User: The target is the ATP-dependent Clp protease adaptor ClpS from Phycisphaerales.

Target sequence: MASTKTQTNPETSTDQPVPWNVVLLDDDEHSYEYVIRMMQELFGHSIERAFQIAKTVDTEGRVICLTTHKEHAELKRDQILAYGRDPIMEESKGSMSAIIEPAEFGGEDDDTTE

Starting nanobody sequence: EVQLVESGGGTVQPGGSLRLSCEVSGTGIRIIFMGWDRQAPGKQRELVATIFSGGGIIYADSVKGRFAISRDKDKNTVYLEMNNLKPEDTAVYYCDVKYSRDGSPGAIESWGQGTQVTVSS

Model: The structures and binding effects that follow may be plausible, but all are computed, not measured.

User: Numbering each chain sequentially, the first step is F33H in the binder's CDR1. Is predicted binding stronger or weaker?

Model: Much weaker. The binder's Phe33 rests against the target's Tyr32 and Phe51, and with histidine there is no reliable bound structure. A smaller, more polar ring probably suits these aromatic neighbours poorly.

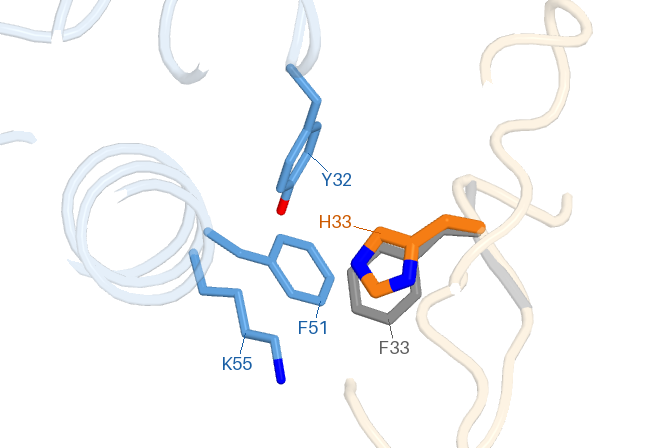
F33H overlaid on the earlier pose near target Tyr32, Phe51 and Lys55, with the old side chain gray, the new one orange and target residues blue. Only one of the repeated predictions is pictured each time, with dashes for its possible hydrogen bonds; the text goes by what most predictions agree on, which may be fewer bonds.

User: Are T50L and F52A, both in CDR2, a predicted upgrade or downgrade?

Model: A large downgrade. The binder's Thr50 touches target Phe51, while its Phe52 spans target Tyr32, Glu33, Ile36 and Phe51. The variant cannot be placed with confidence. Alanine may leave a hollow and leucine may crowd its neighbours, but their effects can't be separated.

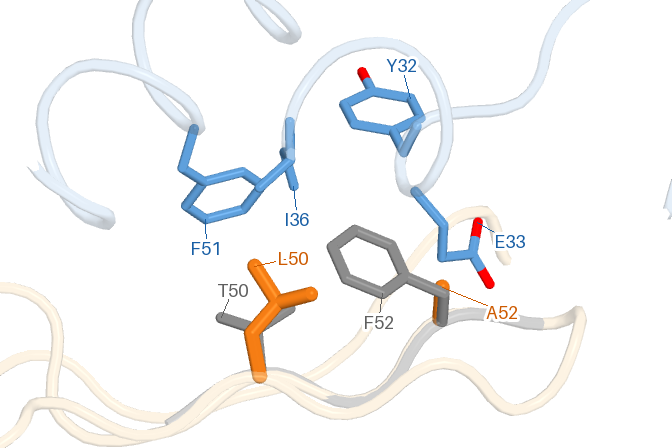
T50L and F52A overlaid on the earlier pose, with target Tyr32, Glu33, Ile36 and Phe51.

User: Is predicted binding preserved with F33M plus E109Y in CDR3?

Model: No, it's greatly reduced, and no dependable complex emerges. Methionine removes the binder's ring beside target Tyr32 and Phe51. Tyrosine removes the charge with which binder Glu109 forms a salt bridge to target Lys55. Either loss could be responsible.

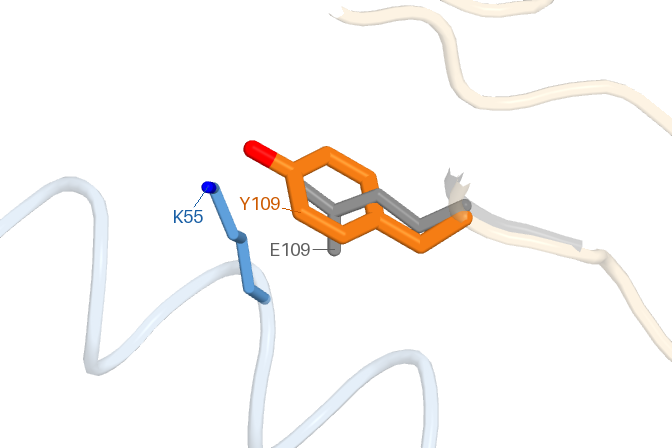
E109Y overlaid on the earlier pose beside target Lys55.

User: Going by the predictions, would you keep or drop G56R with K98E?

Model: Drop it; modelled binding suffers badly, and the binder's placement becomes uncertain. In CDR2, the backbone of Gly56 hydrogen-bonds to target Glu33, and arginine adds bulk there. In CDR3, Lys98 hydrogen-bonds to target Tyr32 and Thr59 and pairs with target Asp58. Glutamate would put like charges together, one plausible cause.

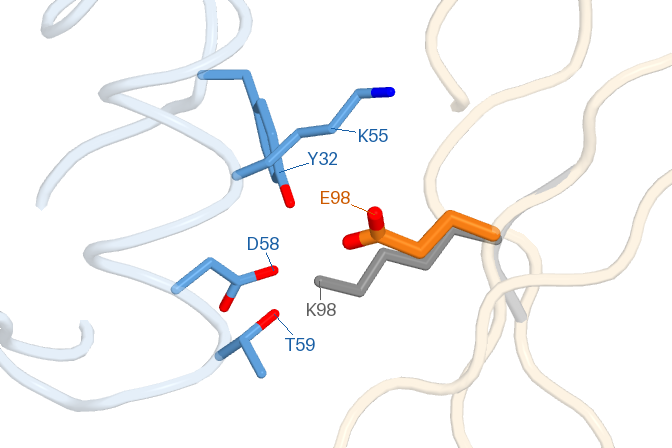
K98E overlaid on the earlier pose, with target Tyr32, Lys55, Asp58 and Thr59.

User: True or false: G56H with I58T weakens predicted binding.

Model: True, by a wide margin, with no trustworthy bound arrangement. The binder's Ile58, in CDR2, lies against target Ile47 and Phe51, and threonine offers them less nonpolar surface. Histidine might also disturb the backbone bond from binder Gly56 to target Glu33.

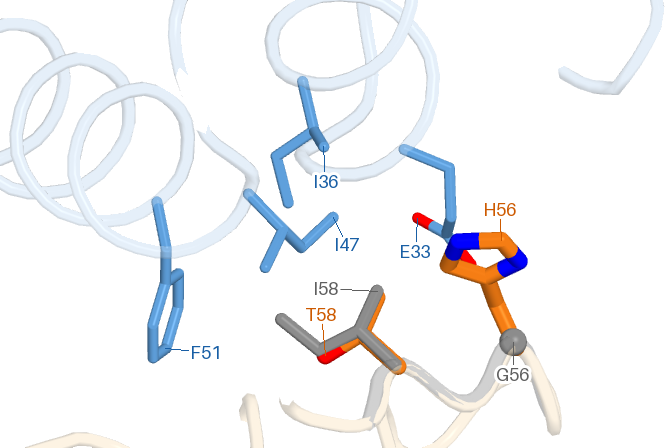
G56H and I58T overlaid on the earlier pose, with target Glu33, Ile36, Ile47 and Phe51.

User: Which word fits predicted binding with G54S in CDR2: stronger or weaker?

Model: Neither; about equal. The binder's Gly54 only grazes target Glu33, whereas serine hydrogen-bonds to it. The new bond may merely replace one with water. The starting sequence remains the best design so far.

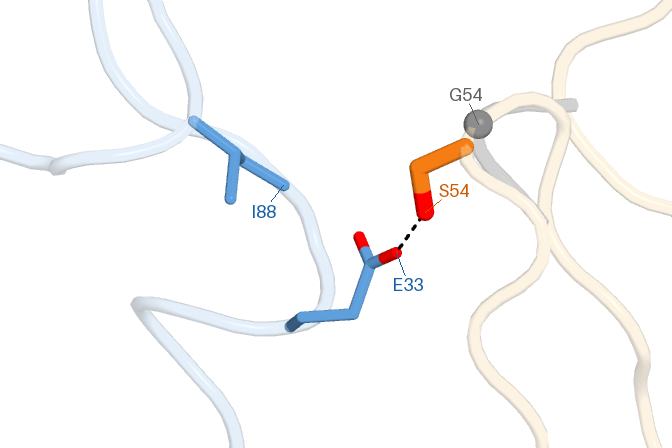
G54S with target Glu33 and Ile88.

User: Do F52Y and D96Q make a predicted upgrade or a downgrade?

Model: A steep downgrade, leaving no credible model of the complex. Tyrosine adds a hydroxyl to the binder's ring among target Tyr32, Glu33, Ile36 and Phe51. Glutamine removes the salt bridge from Asp96, in CDR3, to target Lys55. Crowding, lost charge or both could explain it.

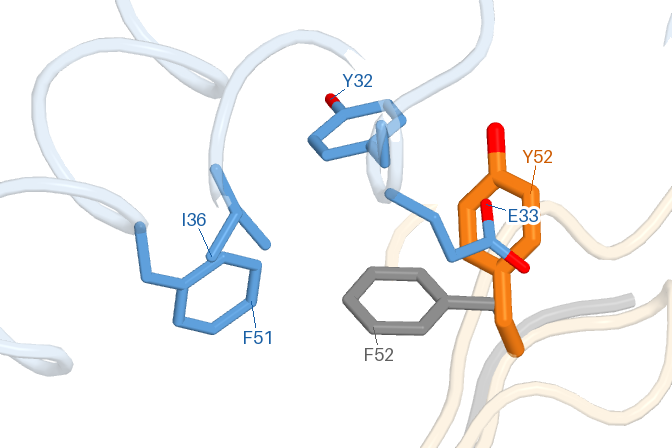
F52Y overlaid on the earlier pose, with target Tyr32, Glu33, Ile36 and Phe51.

User: Does modelled binding survive F52L together with I58L?

Model: Yes, it's essentially preserved, though the edits aren't carried forward. The binder's Leu52 keeps target Tyr32 and Glu33 but loses Ile36 and Phe51. Its Leu58 reaches target Ile36 as well as Ile47 and Phe51, and the backbones of binder Gly54 and Gly55 gain hydrogen bonds to target Glu33. These gains may offset the missing ring.

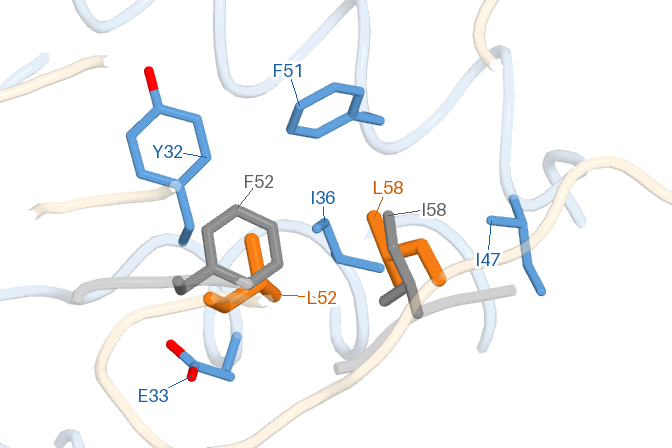
F52L and I58L with target Tyr32, Glu33, Ile36, Ile47 and Phe51.

User: Would the predictions have you keep or drop S100R with A107S, both in CDR3?

Model: Keep it; predicted binding improves, making this the best design so far. Neither original residue has a lasting contact with the target, and binder Arg100 and Ser107 each just brush target Asp58. A positive charge and a hydroxyl could both suit that acid, but such faint contacts don't fully explain the gain.

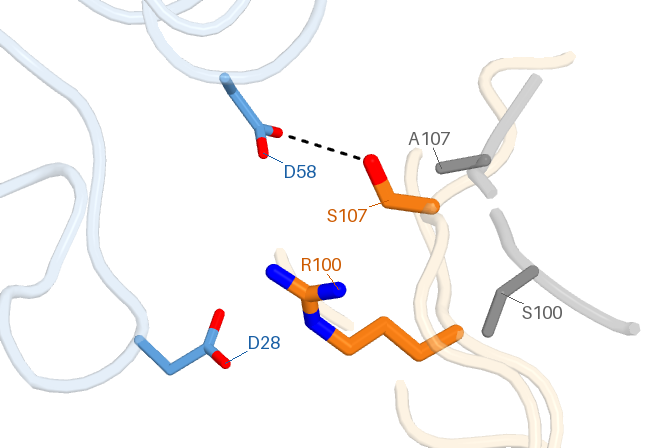
S100R and A107S with target Asp28 and Asp58.

User: True or false: adding K98M makes it a weaker binder in the predictions.

Model: False, it's predicted to be stronger and becomes the best design so far. The binder gives up Lys98's bonds to target Tyr32, Thr59 and Asp58, and Met98 settles against target Lys55 and Thr59. Binder Phe33 now also touches target Lys55, and binder Arg100 forms a salt bridge with target Asp28. A neutral chain may fit better here, avoiding both the cost of burying a charge and repulsion from the target's lysine.

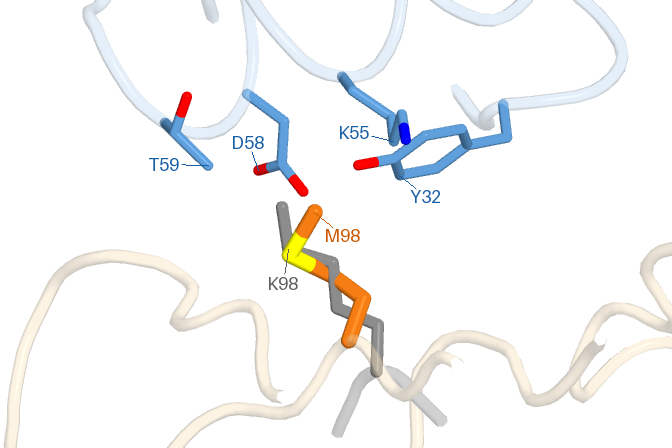
K98M with target Tyr32, Lys55, Asp58 and Thr59.

User: With I32S in CDR1, is modelled binding stronger or weaker?

Model: Neither; about the same, so Ile32 stays. The binder's serine touches target Tyr32 just as isoleucine does, and the variant shows the backbone bond from binder Gly56 to target Glu33. This contact apparently doesn't need a large hydrophobic side chain.

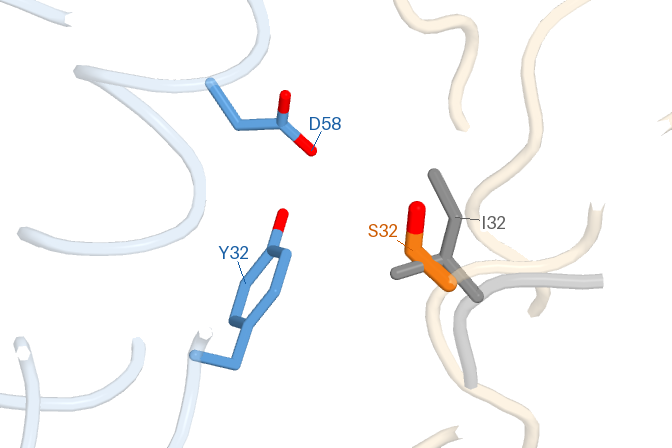
I32S with target Tyr32 and Asp58.

User: Is F52W with E109N an upgrade or a downgrade for predicted binding?

Model: A large downgrade. The binder's Trp52 retains phenylalanine's contacts with target Tyr32, Glu33, Ile36 and Phe51, and adds a hydrogen bond to Glu33. Its Asn109 has only a hydrogen bond to target Lys55, where glutamate offers packing and a salt bridge. That points toward the lost charge, although strain from the larger ring can't be excluded.

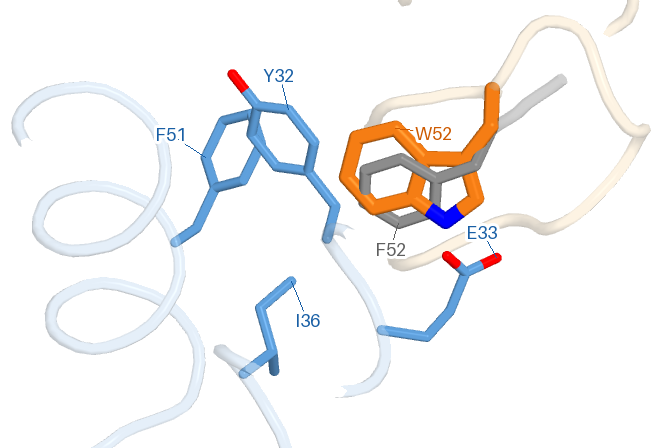
F52W with target Tyr32, Glu33, Ile36 and Phe51.

User: Is predicted binding preserved with G54M plus G106E in CDR3?

Model: Preserved and improved, so this is now the best design so far. Neither glycine holds a steady contact with the target. The binder's Met54 reaches Ile88 in a target loop, and its Gly56 backbone bonds to target Glu33, while its Glu106 stays clear of the target. The new hydrophobic contact is a likely contributor, but neither edit is tested alone.

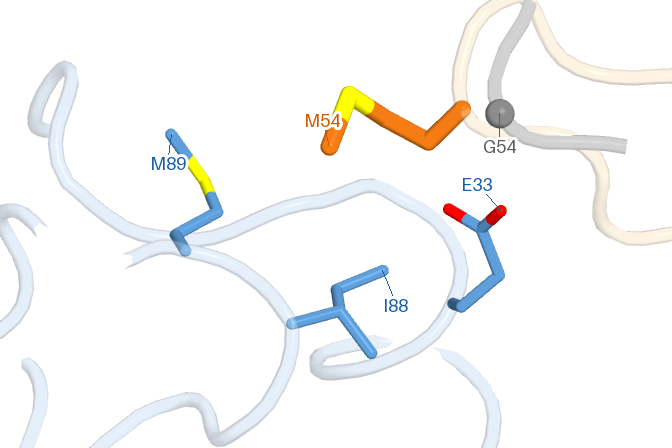
G54M with target Glu33, Ile88 and Met89.

User: On predicted binding, would you keep or drop P105S in CDR3?

Model: Either way; it hardly shifts, and Pro105 stays. Neither proline nor serine at this binder position makes a lasting target contact, which probably explains the indifference.

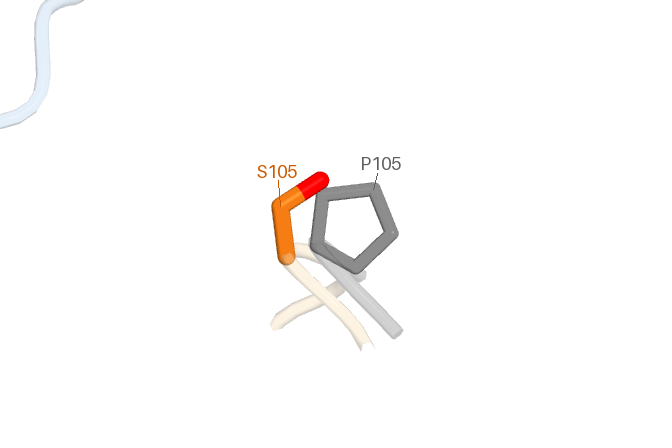
P105S, with no target residue close enough to be drawn.

User: True or false: F33L with F52W lowers predicted binding.

Model: True, it falls sharply, and the way the binder sits becomes unclear. Leucine replaces the binder's ring against target Tyr32, Phe51 and Lys55, while tryptophan enlarges the one against target Tyr32, Glu33, Ile36 and Phe51. Trp52 does find a position alongside E109N, which casts some suspicion on Leu33, though both edits may hurt.

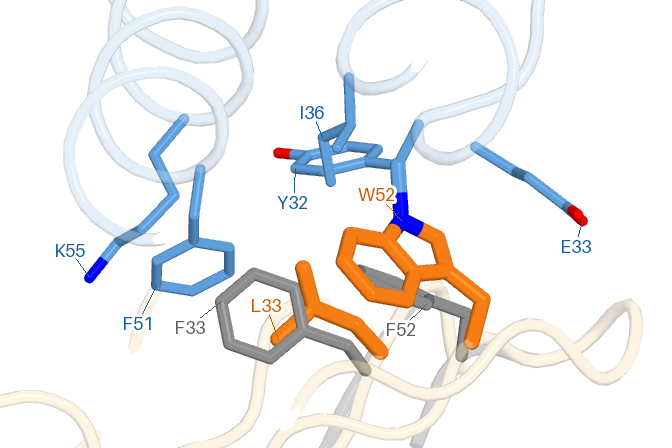
F33L and F52W with target Tyr32, Glu33, Ile36, Phe51 and Lys55.

User: Stronger or weaker: what is predicted for F52I with I58D?

Model: Far weaker, with no convincing bound structure. The binder's Ile58 here covers target Ile36, Ile47 and Phe51, and aspartate would press a charge against that oily surface. Isoleucine at binder position 52 also removes the ring next to it. Unlike the two leucines, this pair probably leaves the patch poorly covered.

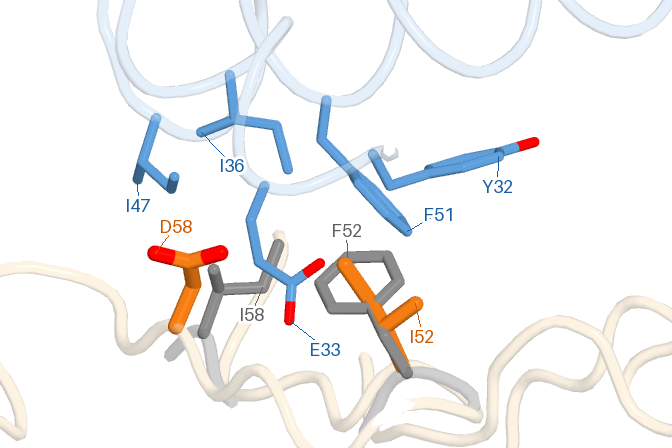
F52I and I58D overlaid on the earlier pose, with target Tyr32, Glu33, Ile36, Ile47 and Phe51.

User: Would F52N with D96Q be a modelled upgrade or downgrade?

Model: A major downgrade, and no bound arrangement is reliable. Asparagine is small and polar where binder Phe52 meets target Tyr32, Ile36 and Phe51, and glutamine again removes a salt bridge to target Lys55. Both variants containing D96Q fare badly, but both also change Phe52, so the blame stays unassigned.

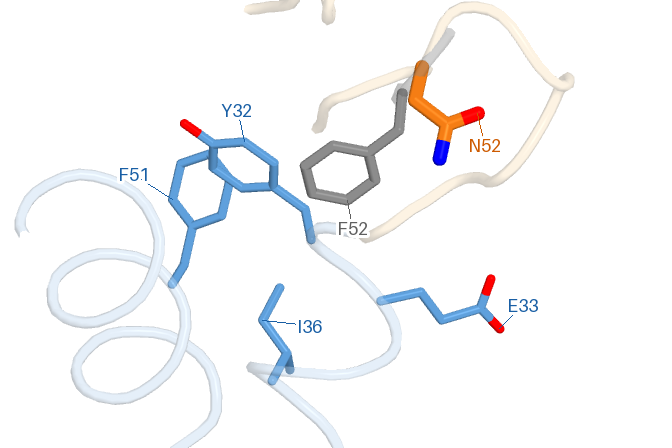
F52N overlaid on the earlier pose, with target Tyr32, Glu33, Ile36 and Phe51.

User: Does predicted binding hold up with F33M and F52M?

Model: No, it's heavily reduced. The binder's Met33 keeps target Phe51 but loses Tyr32 and Lys55. Its Met52 keeps target Tyr32 and Glu33 but loses Ile36 and Phe51. Two flexible chains seem unable to fill the space as the two flat rings do, even though they are hydrophobic.

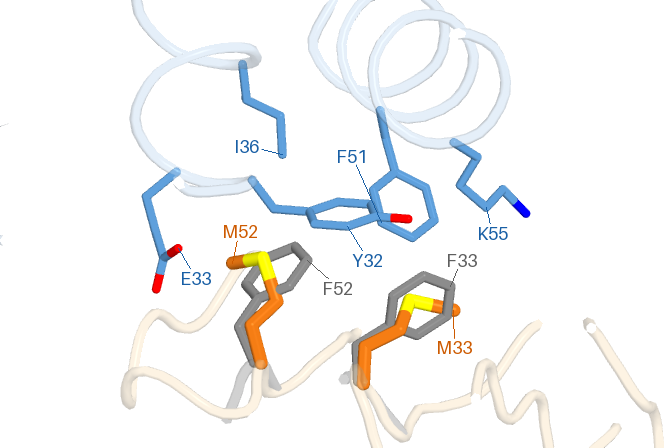
F33M and F52M with target Tyr32, Glu33, Ile36, Phe51 and Lys55.

User: Which design comes out best overall?

Model: The one carrying G54M, K98M, S100R, G106E and A107S. Its predicted binding is far better than the starting nanobody's, and its interface is modelled with confidence.

Final sequence: EVQLVESGGGTVQPGGSLRLSCEVSGTGIRIIFMGWDRQAPGKQRELVATIFSMGGIIYADSVKGRFAISRDKDKNTVYLEMNNLKPEDTAVYYCDVMYRRDGSPESIESWGQGTQVTVSS

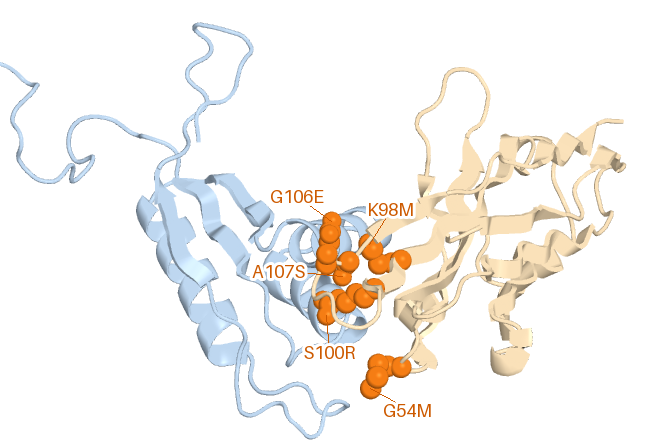
The whole final complex, with the target pale blue, the binder pale orange and side chains that differ from the start as orange spheres.

User: What does this target want from a binder?

Model: The predictions favor nonpolar cover for the target's helical patch of Tyr32, Ile36, Ile47 and Phe51. Binder Phe33, Phe52 and Ile58 supply it, supported by Thr50 and framework Leu47. Phenylalanine is the safest choice at binder position 33, and also at 52, although leucines at 52 and 58 together do about as well.

Around that patch, they favor complementary charges: binder Asp96 and Glu109 for target Lys55, and binder Arg100 for target Asp28 and Asp58. In the final model, binder Ser107 also hydrogen-bonds to target Asp58. Methionine suits binder position 98 better than lysine does, and at 54 it extends the interface to target Ile88. Glycine is the safe choice at binder position 56, whose backbone bonds to target Glu33. Binder positions 32 and 105 both tolerate serine.

The predictions argue against small or polar replacements at binder positions 33, 52 and 58, bulk at 56, an acid at 98, and losing either acid that faces target Lys55. Apart from F33H, those warnings rest on paired edits, so each individual cause remains an inference.